User: The target is Endonuclease III.

Target sequence: MAPPKSKKSVAVKKPRPAPAGSGRRPGARPRKAAFRSLYSPAEVHEIFRRFSVQRPEPKGELDYVNAFTLLVAVVLSAQATDAGVNKATKALFSAADTPAKMLALGEARVGDYIRTIGLWRNKAKNVIALSKALIDDYAGHVPQDRDELVKLPGVGRKTANVVLNVAFGQHTMAVDTHIFRIGNRIGLAPGRTPEQVEEGLLKVIPAEFMRHAHHWLILHGRYVCKARKPDCPACVIADICKSKEKTTDIPAPLVPIAPLNETFPVEA

Starting binder: MSKIEKRIKFLYKKVKKLMKKYGEDNIELQFVKGILRVLYHAVLNPKPGFSDENIEFRLKHIYKQLKKIAKELKKEKKKR

Computed backbone of the complex, before any changes:
């Protein structure tokens, strides 16, 4: 029988939240309700139907010409702005829009094209390495499988999910800071991690909308439901939205707030 | 055609003219165009949350946004 341990590890103590009526929950594990949408299936359907009317063919803001250049653009976009990446890739993708052409440029010349992008040295190395891997292991084609994509240098789960959805139309959901904010702020798919928000969104978004849902949510977070201040008067779903952070009430039947004599300028 | 429908169509034409002048891919103009499309769809197929008052409130806000966008685009063109 081993003697009692004299070590006093702080890792042994469990927190004891004691909210009224819930003393059955020691430890800080999230409840199922942490993943539950605040919206009914009909409400979610109407939200995405309105997004589809607003933007029938939404496009991401990264420029590309094919699946390979999309993959490269997304790798370059890590910790960078889409505008900064686009500025660099205009010339790069004109010179090399295939793995073979990219490999032929070489790391030094790729580095010259992308020098204005943060982490450009490592990114140039990764772009060349992933181009070689595509040639050597995938016959010069971008694989349509997430497990294969994440084997490529510089390619993680989020990058793979973007490529699978955007280039190949698969029903994946890459969760960035905008989609993470939307999922939590409006209660569409609450989660403590991007993976939890991803899982929740995949459960609630109707399949018919999954082709474009990533782009609709990113653009909504970037231009409407912004981090600093949501532009709720311009939000097409403000009347459905259950967020406590709404910046305005979309009026129920109230007296008109527009001047009676305000007219559109005449154009024919 | 209702007064609201005419207002939406007028603003839509104005956005299209600005897009032709300043770029079809201008994000802010595409945003305004998209909102007007949702409002027009709601006029033709009434939905909860799109009463006449709600639509007029949104149109007033959109008109102000469009004026601001047009002013900034004009400034950018003068700098060139």
């Amino acid at each position: 029988m081993a003697p009692p341990k004299s070590k006093k590890s702080v890792a042994v103590k469990k927190p004891r939240p004691a909210p009224a009526g819930s003393g059955r929950r020691p430890g800080a594990r999230p409840r199922k309700a942490a993943f539950r949408s605040l919206y009914s299936p009909a409400e979610v359907h109407e939200i995405f139907r309105r997004f589809s009317v607003q933007r029938p063919e939404p496009k991401g803001e990264l420029d590309y010409v094919n699946a390979f250049t999309l993959l490269v653009a997304v790798v370059l976009s890590a910790q960078a702005t889409d505008a900064g990446v686009n500025k660099a890739t205009k010339a790069l993708f004109s010179a090399a829009d295939t793995p073979a052409k990219m490999l032929a440029l070489g790391e030094a010349r790729v580095g010259d094209y992308i020098r204005t992008i943060g982490l450009w040295r490592n990114k140039a190395k990764n772009v060349i390495a992933l181009s070689k891997a595509l040639i050597d292991d995938y016959a010069g084609h971008v694989p349509q499988d997430r497990d294969e994509l994440v084997k490529l240098p510089g390619v993680g789960r989020k990058t793979a999910n973007v490529v699978l959805n955007v280039a190949f139309g698969q029903h994946t959901m890459a969760v960035d800071t905008h989609i993470f904010r939307i999922g939590n702020r409006i209660g569409l798919a609450p989660g403590r991690t991007p993976e939890q928000v991803e899982e929740g969104l995949l459960k609630v978004i109707p399949a018919e909308f999954m082709r474009h849902a990533h782009h609709w949510l990113i653009l909504h977070g970037r231009y409407v439901c912004k981090a600093r201040k949501p532009d709720c008067p311009a939000c097409v779903i403000a009347d459905i939205c259950k967020s406590k952070e709404k910046t305005t009430d979309i009026p129920a039947p109230l007296v008109p707030i527009a001047p009676l004599n305000e007219t559109f300028p005449v154009e024919a | 055609m209702s007064k609201i429908e005419k207002r939406i169509k007028f603003l839509y034409k104005k956005v299209k003219k600005l897009m032709k002048k300043y770029g079809e891919d201008n994000i802010e103009l595409q945003f305004v165009k998209g909102i007007l499309r949702v409002l027009y769809h709601a006029v033709l197929n009434p939905k909860p949350g799109f009463s006449d008052e709600n639509i007029e409130f949104r149109l007033k806000h959109i008109y102000k946004q469009l004026k601001k966008i047009a002013k900034e685009l004009k400034k950018e063109k003068k700098k060139r």

Expert: Every structure and binding outcome here comes from prediction, and nothing has been measured.

User: Would G34A with F50L likely compromise the binder's hold on the target?

Expert: Yes, the predicted hold weakens. In the binder's second helix, Ala34 meets target Gln54 more fully than glycine did. But loop residue Phe50 lay against the target's Arg50, whereas leucine only grazes target Pro251 and Leu254. The binder moves, and its Val38 leaves target Val53 and Gln54, which may outweigh the gains. The starting design remains the template for the next mutant.

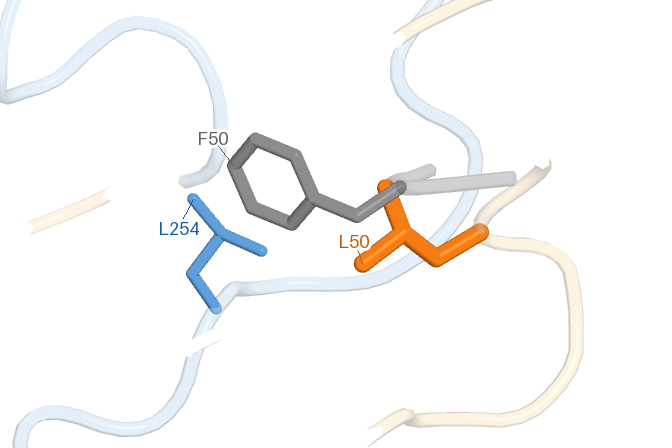
F50L near target Leu254, with the old side chain gray, the new one orange and target residues blue, as in all the close-ups. Each close-up shows one of several predicted models, with close polar atoms joined by dashes; only those that persist from model to model count as bonds in the text.

User: I'm worried L59R and Y63H might wreck binding. Should I be?

Expert: No, predicted binding is about the same. Both positions lie in the binder's third helix, and neither engages the target steadily before or after, which may explain the tolerance. Neither substitution is kept.

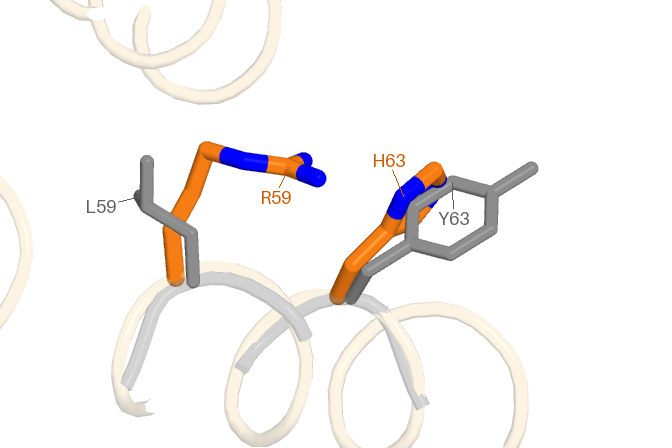
L59R and Y63H, with no target residue near enough to draw.

User: Do K3Q and K6R tend to improve or spoil binding?

Expert: They seem to do neither in the prediction. These first-helix positions make no lasting target contact with either the old or new side chains. The binder settles differently, but the template stays.

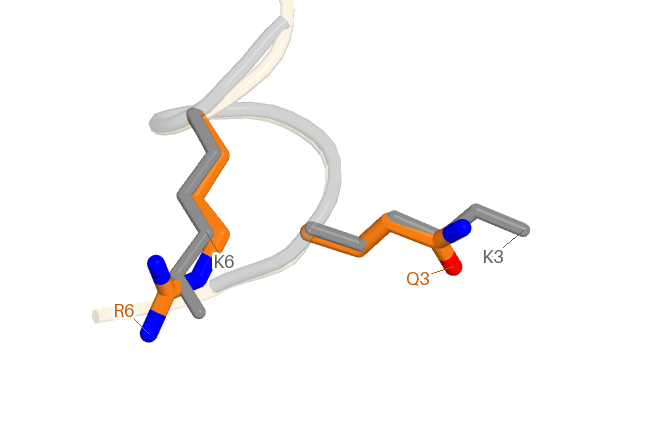
K3Q and K6R, with no target residue within drawing range.

User: Would R58V with Q65K loosen the hold?

Expert: Yes, it is predicted to loosen. From the third helix, binder Arg58 forms a salt bridge with target Asp239, hydrogen bonds to the Cys235 backbone and rests against Ile250. Short, nonpolar valine only brushes target Pro233. Binder Lys65 turns a hydrogen bond with target Asp231 into a salt bridge, but that apparently cannot compensate. Both are dropped.

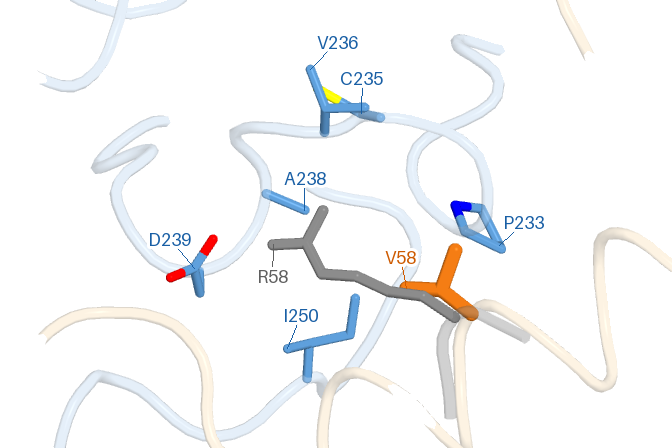
R58V beside target Pro233, Cys235, Asp239 and Ile250.

User: Should I worry about I27E and F50R?

Expert: No, they are predicted to enhance binding. In the second helix, Glu27 keeps isoleucine's contact with target Tyr223 and adds a salt bridge to target Arg55, despite lying near the target's Glu61. The binder's new Arg50 gives up phenylalanine's contact with target Arg50 and skims target residues 254 to 256.

As the binder repositions, its Leu39 reaches target Leu254, while its hydrogen bonds to target Asp231 disappear. The salt bridge plausibly helps, but neither substitution is isolated. This mutant becomes the template.

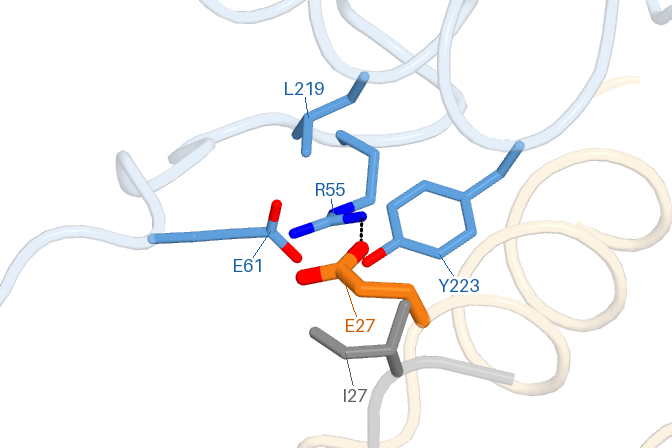
I27E among target Arg55, Glu61, Leu219 and Tyr223.

User: Does P48G with F57R tend to help or harm binding?

Expert: It tends to harm predicted binding. Binder Phe57, in the third helix, covers target Ile250 and Pro251, a nonpolar patch suited to an aromatic ring. Arginine loses this and hardly reaches target Asp249. Loop position 48 makes only glancing contact either way, though glycine may make the loop floppier. Binder Leu39 also leaves target Leu254. The template is unchanged.

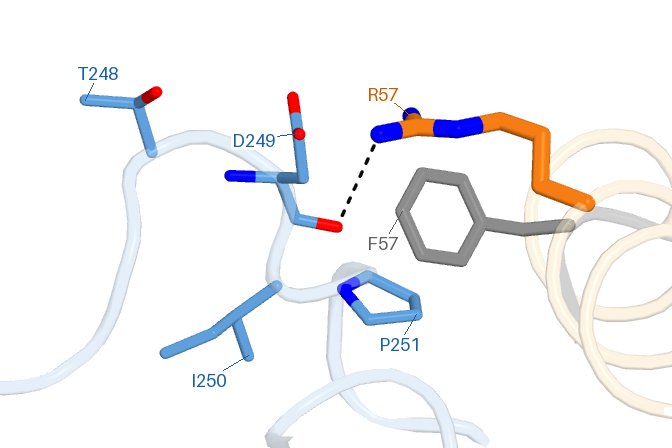
F57R near target Thr248, Asp249, Ile250 and Pro251.

User: Are E27D and N54D likely to compromise the hold?

Expert: Yes, the predicted hold is far weaker. Binder Asp27 preserves glutamate's contacts, so suspicion falls on position 54 in the third helix. There, asparagine hydrogen bonds to target Asp239 and the Ala252 backbone while nestling against Ile250 and Leu254. Aspartate cannot donate those bonds and probably repels Asp239. Binder Leu39 and Ala42 also lose target Leu254. Neither substitution is kept.

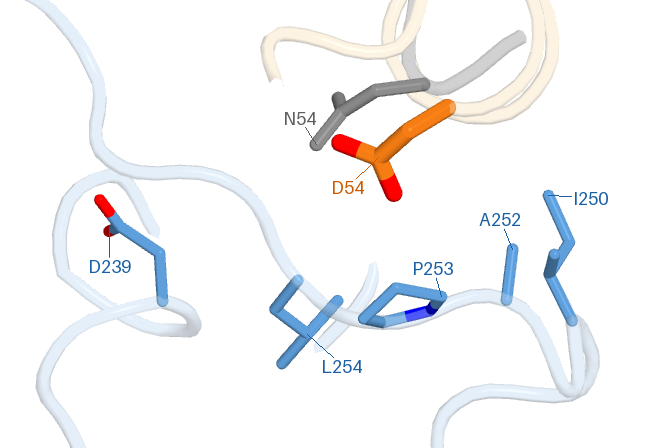
N54D beside target Asp239, Ile250, Ala252 and Leu254.

User: I'm worried about E27Y and E53Q. Could they wreck binding?

Expert: No, they seem to leave predicted binding alone. Binder Tyr27 replaces the salt bridge to target Arg55 with a hydrogen bond and still touches target Tyr223, suggesting that a negative charge is optional here. In the third helix, Gln53 leans on target Pro251 as glutamate did. The template keeps both glutamates.

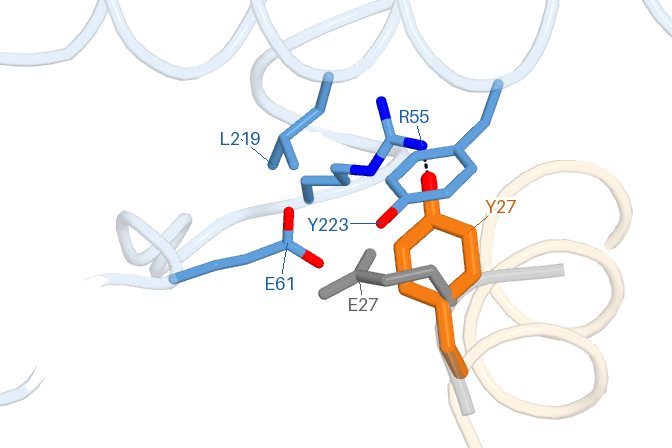
E27Y among target Arg55, Glu61, Leu219 and Tyr223.

User: Do Q30K and I35N tend to improve or spoil binding?

Expert: They tend to improve predicted binding. Both sit in the second helix. Binder Ile35 lay against target Val236, while asparagine instead hydrogen bonds to target Gln54 and the Ala234 backbone. Binder Lys30 lies more closely along target Arg55 than glutamine did, despite their like charges.

Binder Phe31 loses its backbone hydrogen bond to target Gln54. Asparagine's polar partners offer a plausible explanation for the gain, but the credit belongs to the pair. Both join the template.

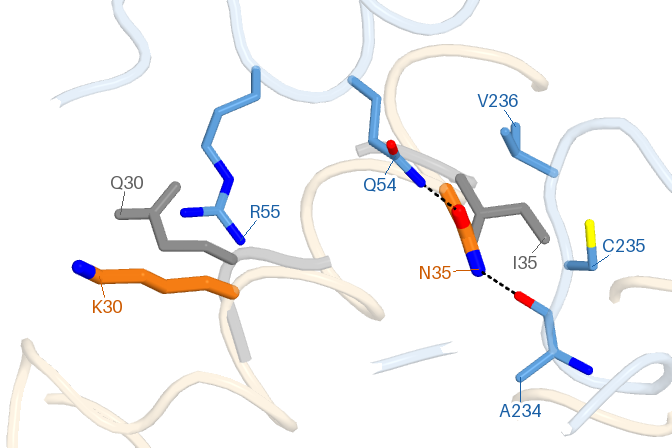
I35N and Q30K near target Gln54, Arg55, Ala234 and Val236.

User: Would A42W with K47I weaken the hold?

Expert: Yes, the hold is expected to weaken. Binder Ala42, in the second helix, touches target Leu254, and tryptophan extends this to Arg49 and Val255. In the loop, Ile47 reaches target Pro256, where lysine had no steady partner. Binder Ser51 loses target Ala252, but the contacts don't clearly explain the decline. Both are discarded.

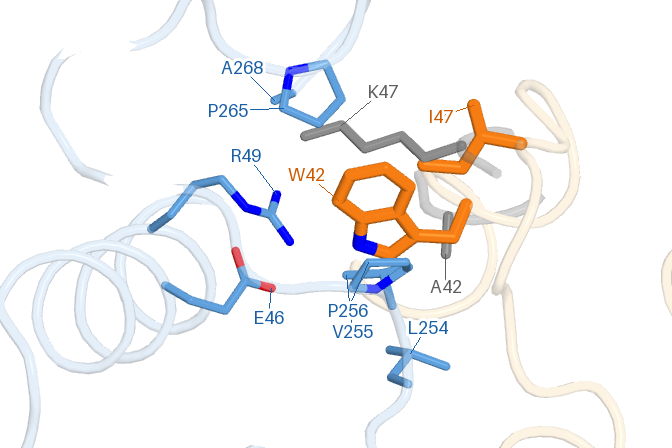
A42W and K47I near target Arg49, Leu254, Val255 and Pro256.

User: Should I fear for binding with H41E and H61Y?

Expert: No, predicted binding hardly changes. In the second helix, His41 only grazed target Val53, whereas glutamate sits against it and forms a salt bridge with target Arg49. In the third, Tyr61 keeps histidine's contacts with target Pro233 and Ala234 and adds a hydrogen bond to Asp231. The extra bonds bring no clear benefit, perhaps because water competes for them. The template stays.

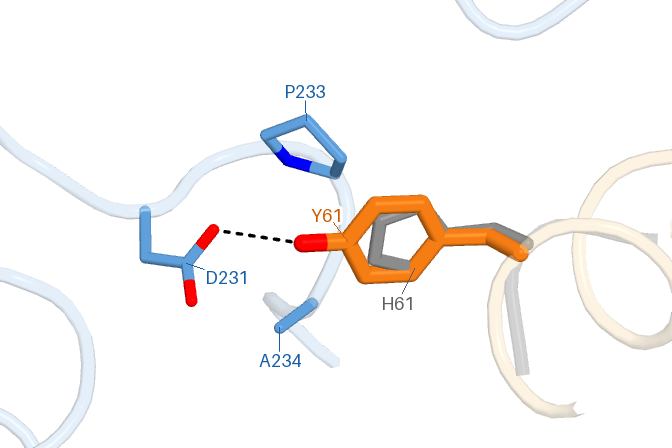
H61Y beside target Asp231, Pro233 and Ala234.

User: Does N54H with Q65K tend to improve or spoil binding?

Expert: It tends to spoil predicted binding. Binder His54 keeps the hydrogen bond to the target's Ala252 backbone, but merely touches Asp239 and loses Ile250. Position 65 stays marginal, brushing target Asp231 instead of Ala234. Farther away, binder Glu27 loses target Arg55 and Tyr223. Either set of losses could contribute, and neither substitution is kept.

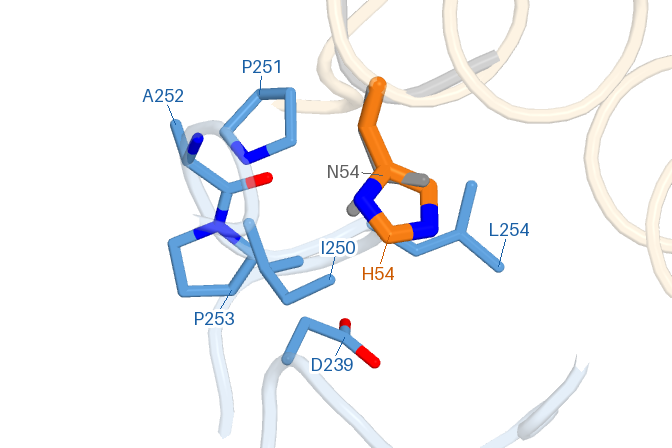
N54H, from the mutant with Q65K, near target Asp239, Ala252, Pro253 and Leu254.

User: Would A42W together with N54H compromise the hold?

Expert: Yes, the predicted loss is large. Binder Trp42 meets target Arg50 in place of Leu254. Binder His54 gives up asparagine's partners for target Pro251 and Pro253, hydrogen bonding to the Pro251 backbone. Binder Ser51 also loses its backbone hydrogen bond with target Leu254. Together, the larger side chains may crowd this target loop out of place. The template stands.

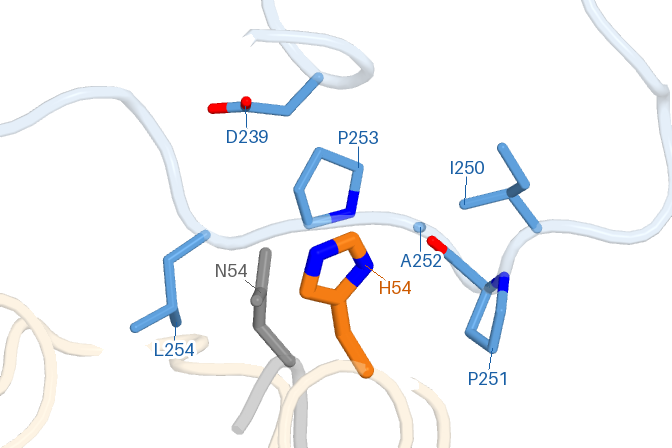
N54H, from the mutant with A42W, near target Asp239, Pro251, Pro253 and Leu254.

User: I'm worried V38S and S51A might wreck binding. Should I be?

Expert: Yes, binding is predicted to worsen sharply. From the second helix, binder Val38 fits among target Arg50, Val53, Gln54 and Val236, and small, polar serine holds none of them. Binder Ser51 touches target Ala252 and pairs backbone to backbone with Leu254. Alanine loses both, perhaps because the whole binder moves, since it has the same backbone groups. The blame can't be divided, and both are dropped.

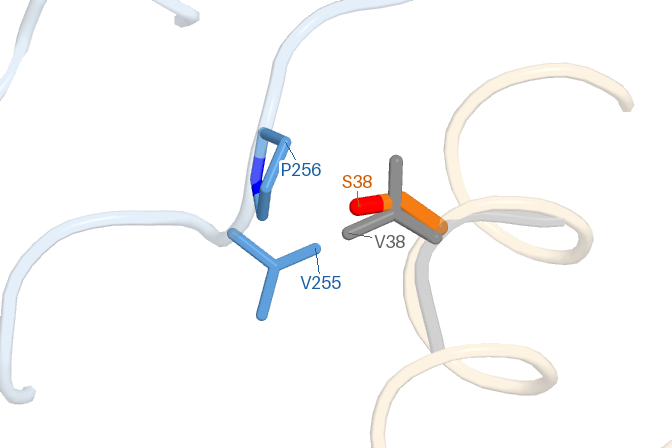
V38S, with target Val255 and Pro256 drawn.

User: Do H41E and N54H tend to improve or spoil binding?

Expert: They seem to do neither to predicted binding. Binder Glu41 again forms a salt bridge with target Arg49. Binder His54 lacks asparagine's hydrogen bond to target Asp239, but keeps the one to the Ala252 backbone and still touches Ile250 and Leu254. Histidine therefore seems tolerable in some combinations, although Glu41 may be offsetting a cost. The template is retained.

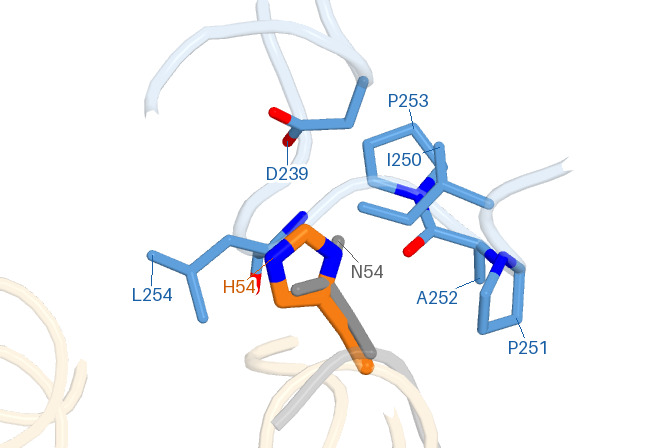
N54H, from the mutant with H41E, near target Asp239, Ile250, Ala252 and Leu254.

User: Which design comes out best, and what does this target want?

Expert: The best carries I27E, Q30K, I35N and F50R. It is predicted to bind far better than the starting design, with a confidently modelled interface.

Final binder: MSKIEKRIKFLYKKVKKLMKKYGEDNEELKFVKGNLRVLYHAVLNPKPGRSDENIEFRLKHIYKQLKKIAKELKKEKKKR

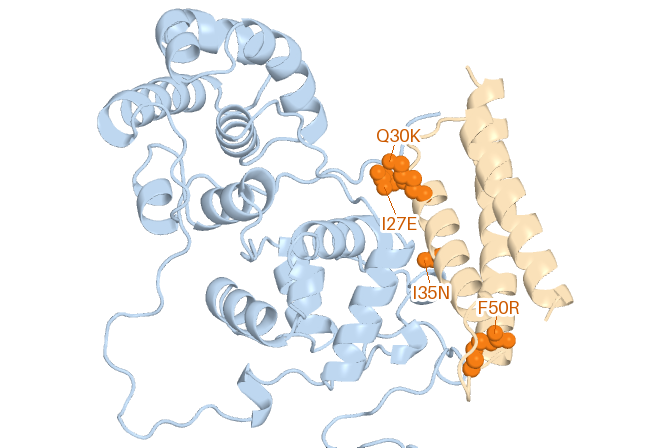
The final complex, with the target pale blue, the binder pale orange and side chains that differ from the start as orange spheres.

Although every substitution comes paired with another, the predictions favor a consistent arrangement. In the binder's second helix, they favor glutamate or tyrosine at 27 for target Arg55 and Tyr223, and Asn35, alongside Lys30, for hydrogen bonds to target Gln54 and Ala234. Nonpolar contact comes from binder Phe31 against target Leu219, Tyr223 and Val224, and binder Val38 against target Val53 and Val236.

Around target Leu254, they favor the binder's Leu39, small Ala42 and backbone-paired Ser51. In the third helix, they favor hydrogen-bond donor Asn54 and positive Arg58 facing target Asp239, with aromatic Phe57 over target Ile250 and Pro251.

They argue against aspartate at binder position 54, tryptophan at 42, arginine at 57, serine at 38 and valine at 58. Extra contacts alone do not reliably improve predicted binding, especially when existing ones give way.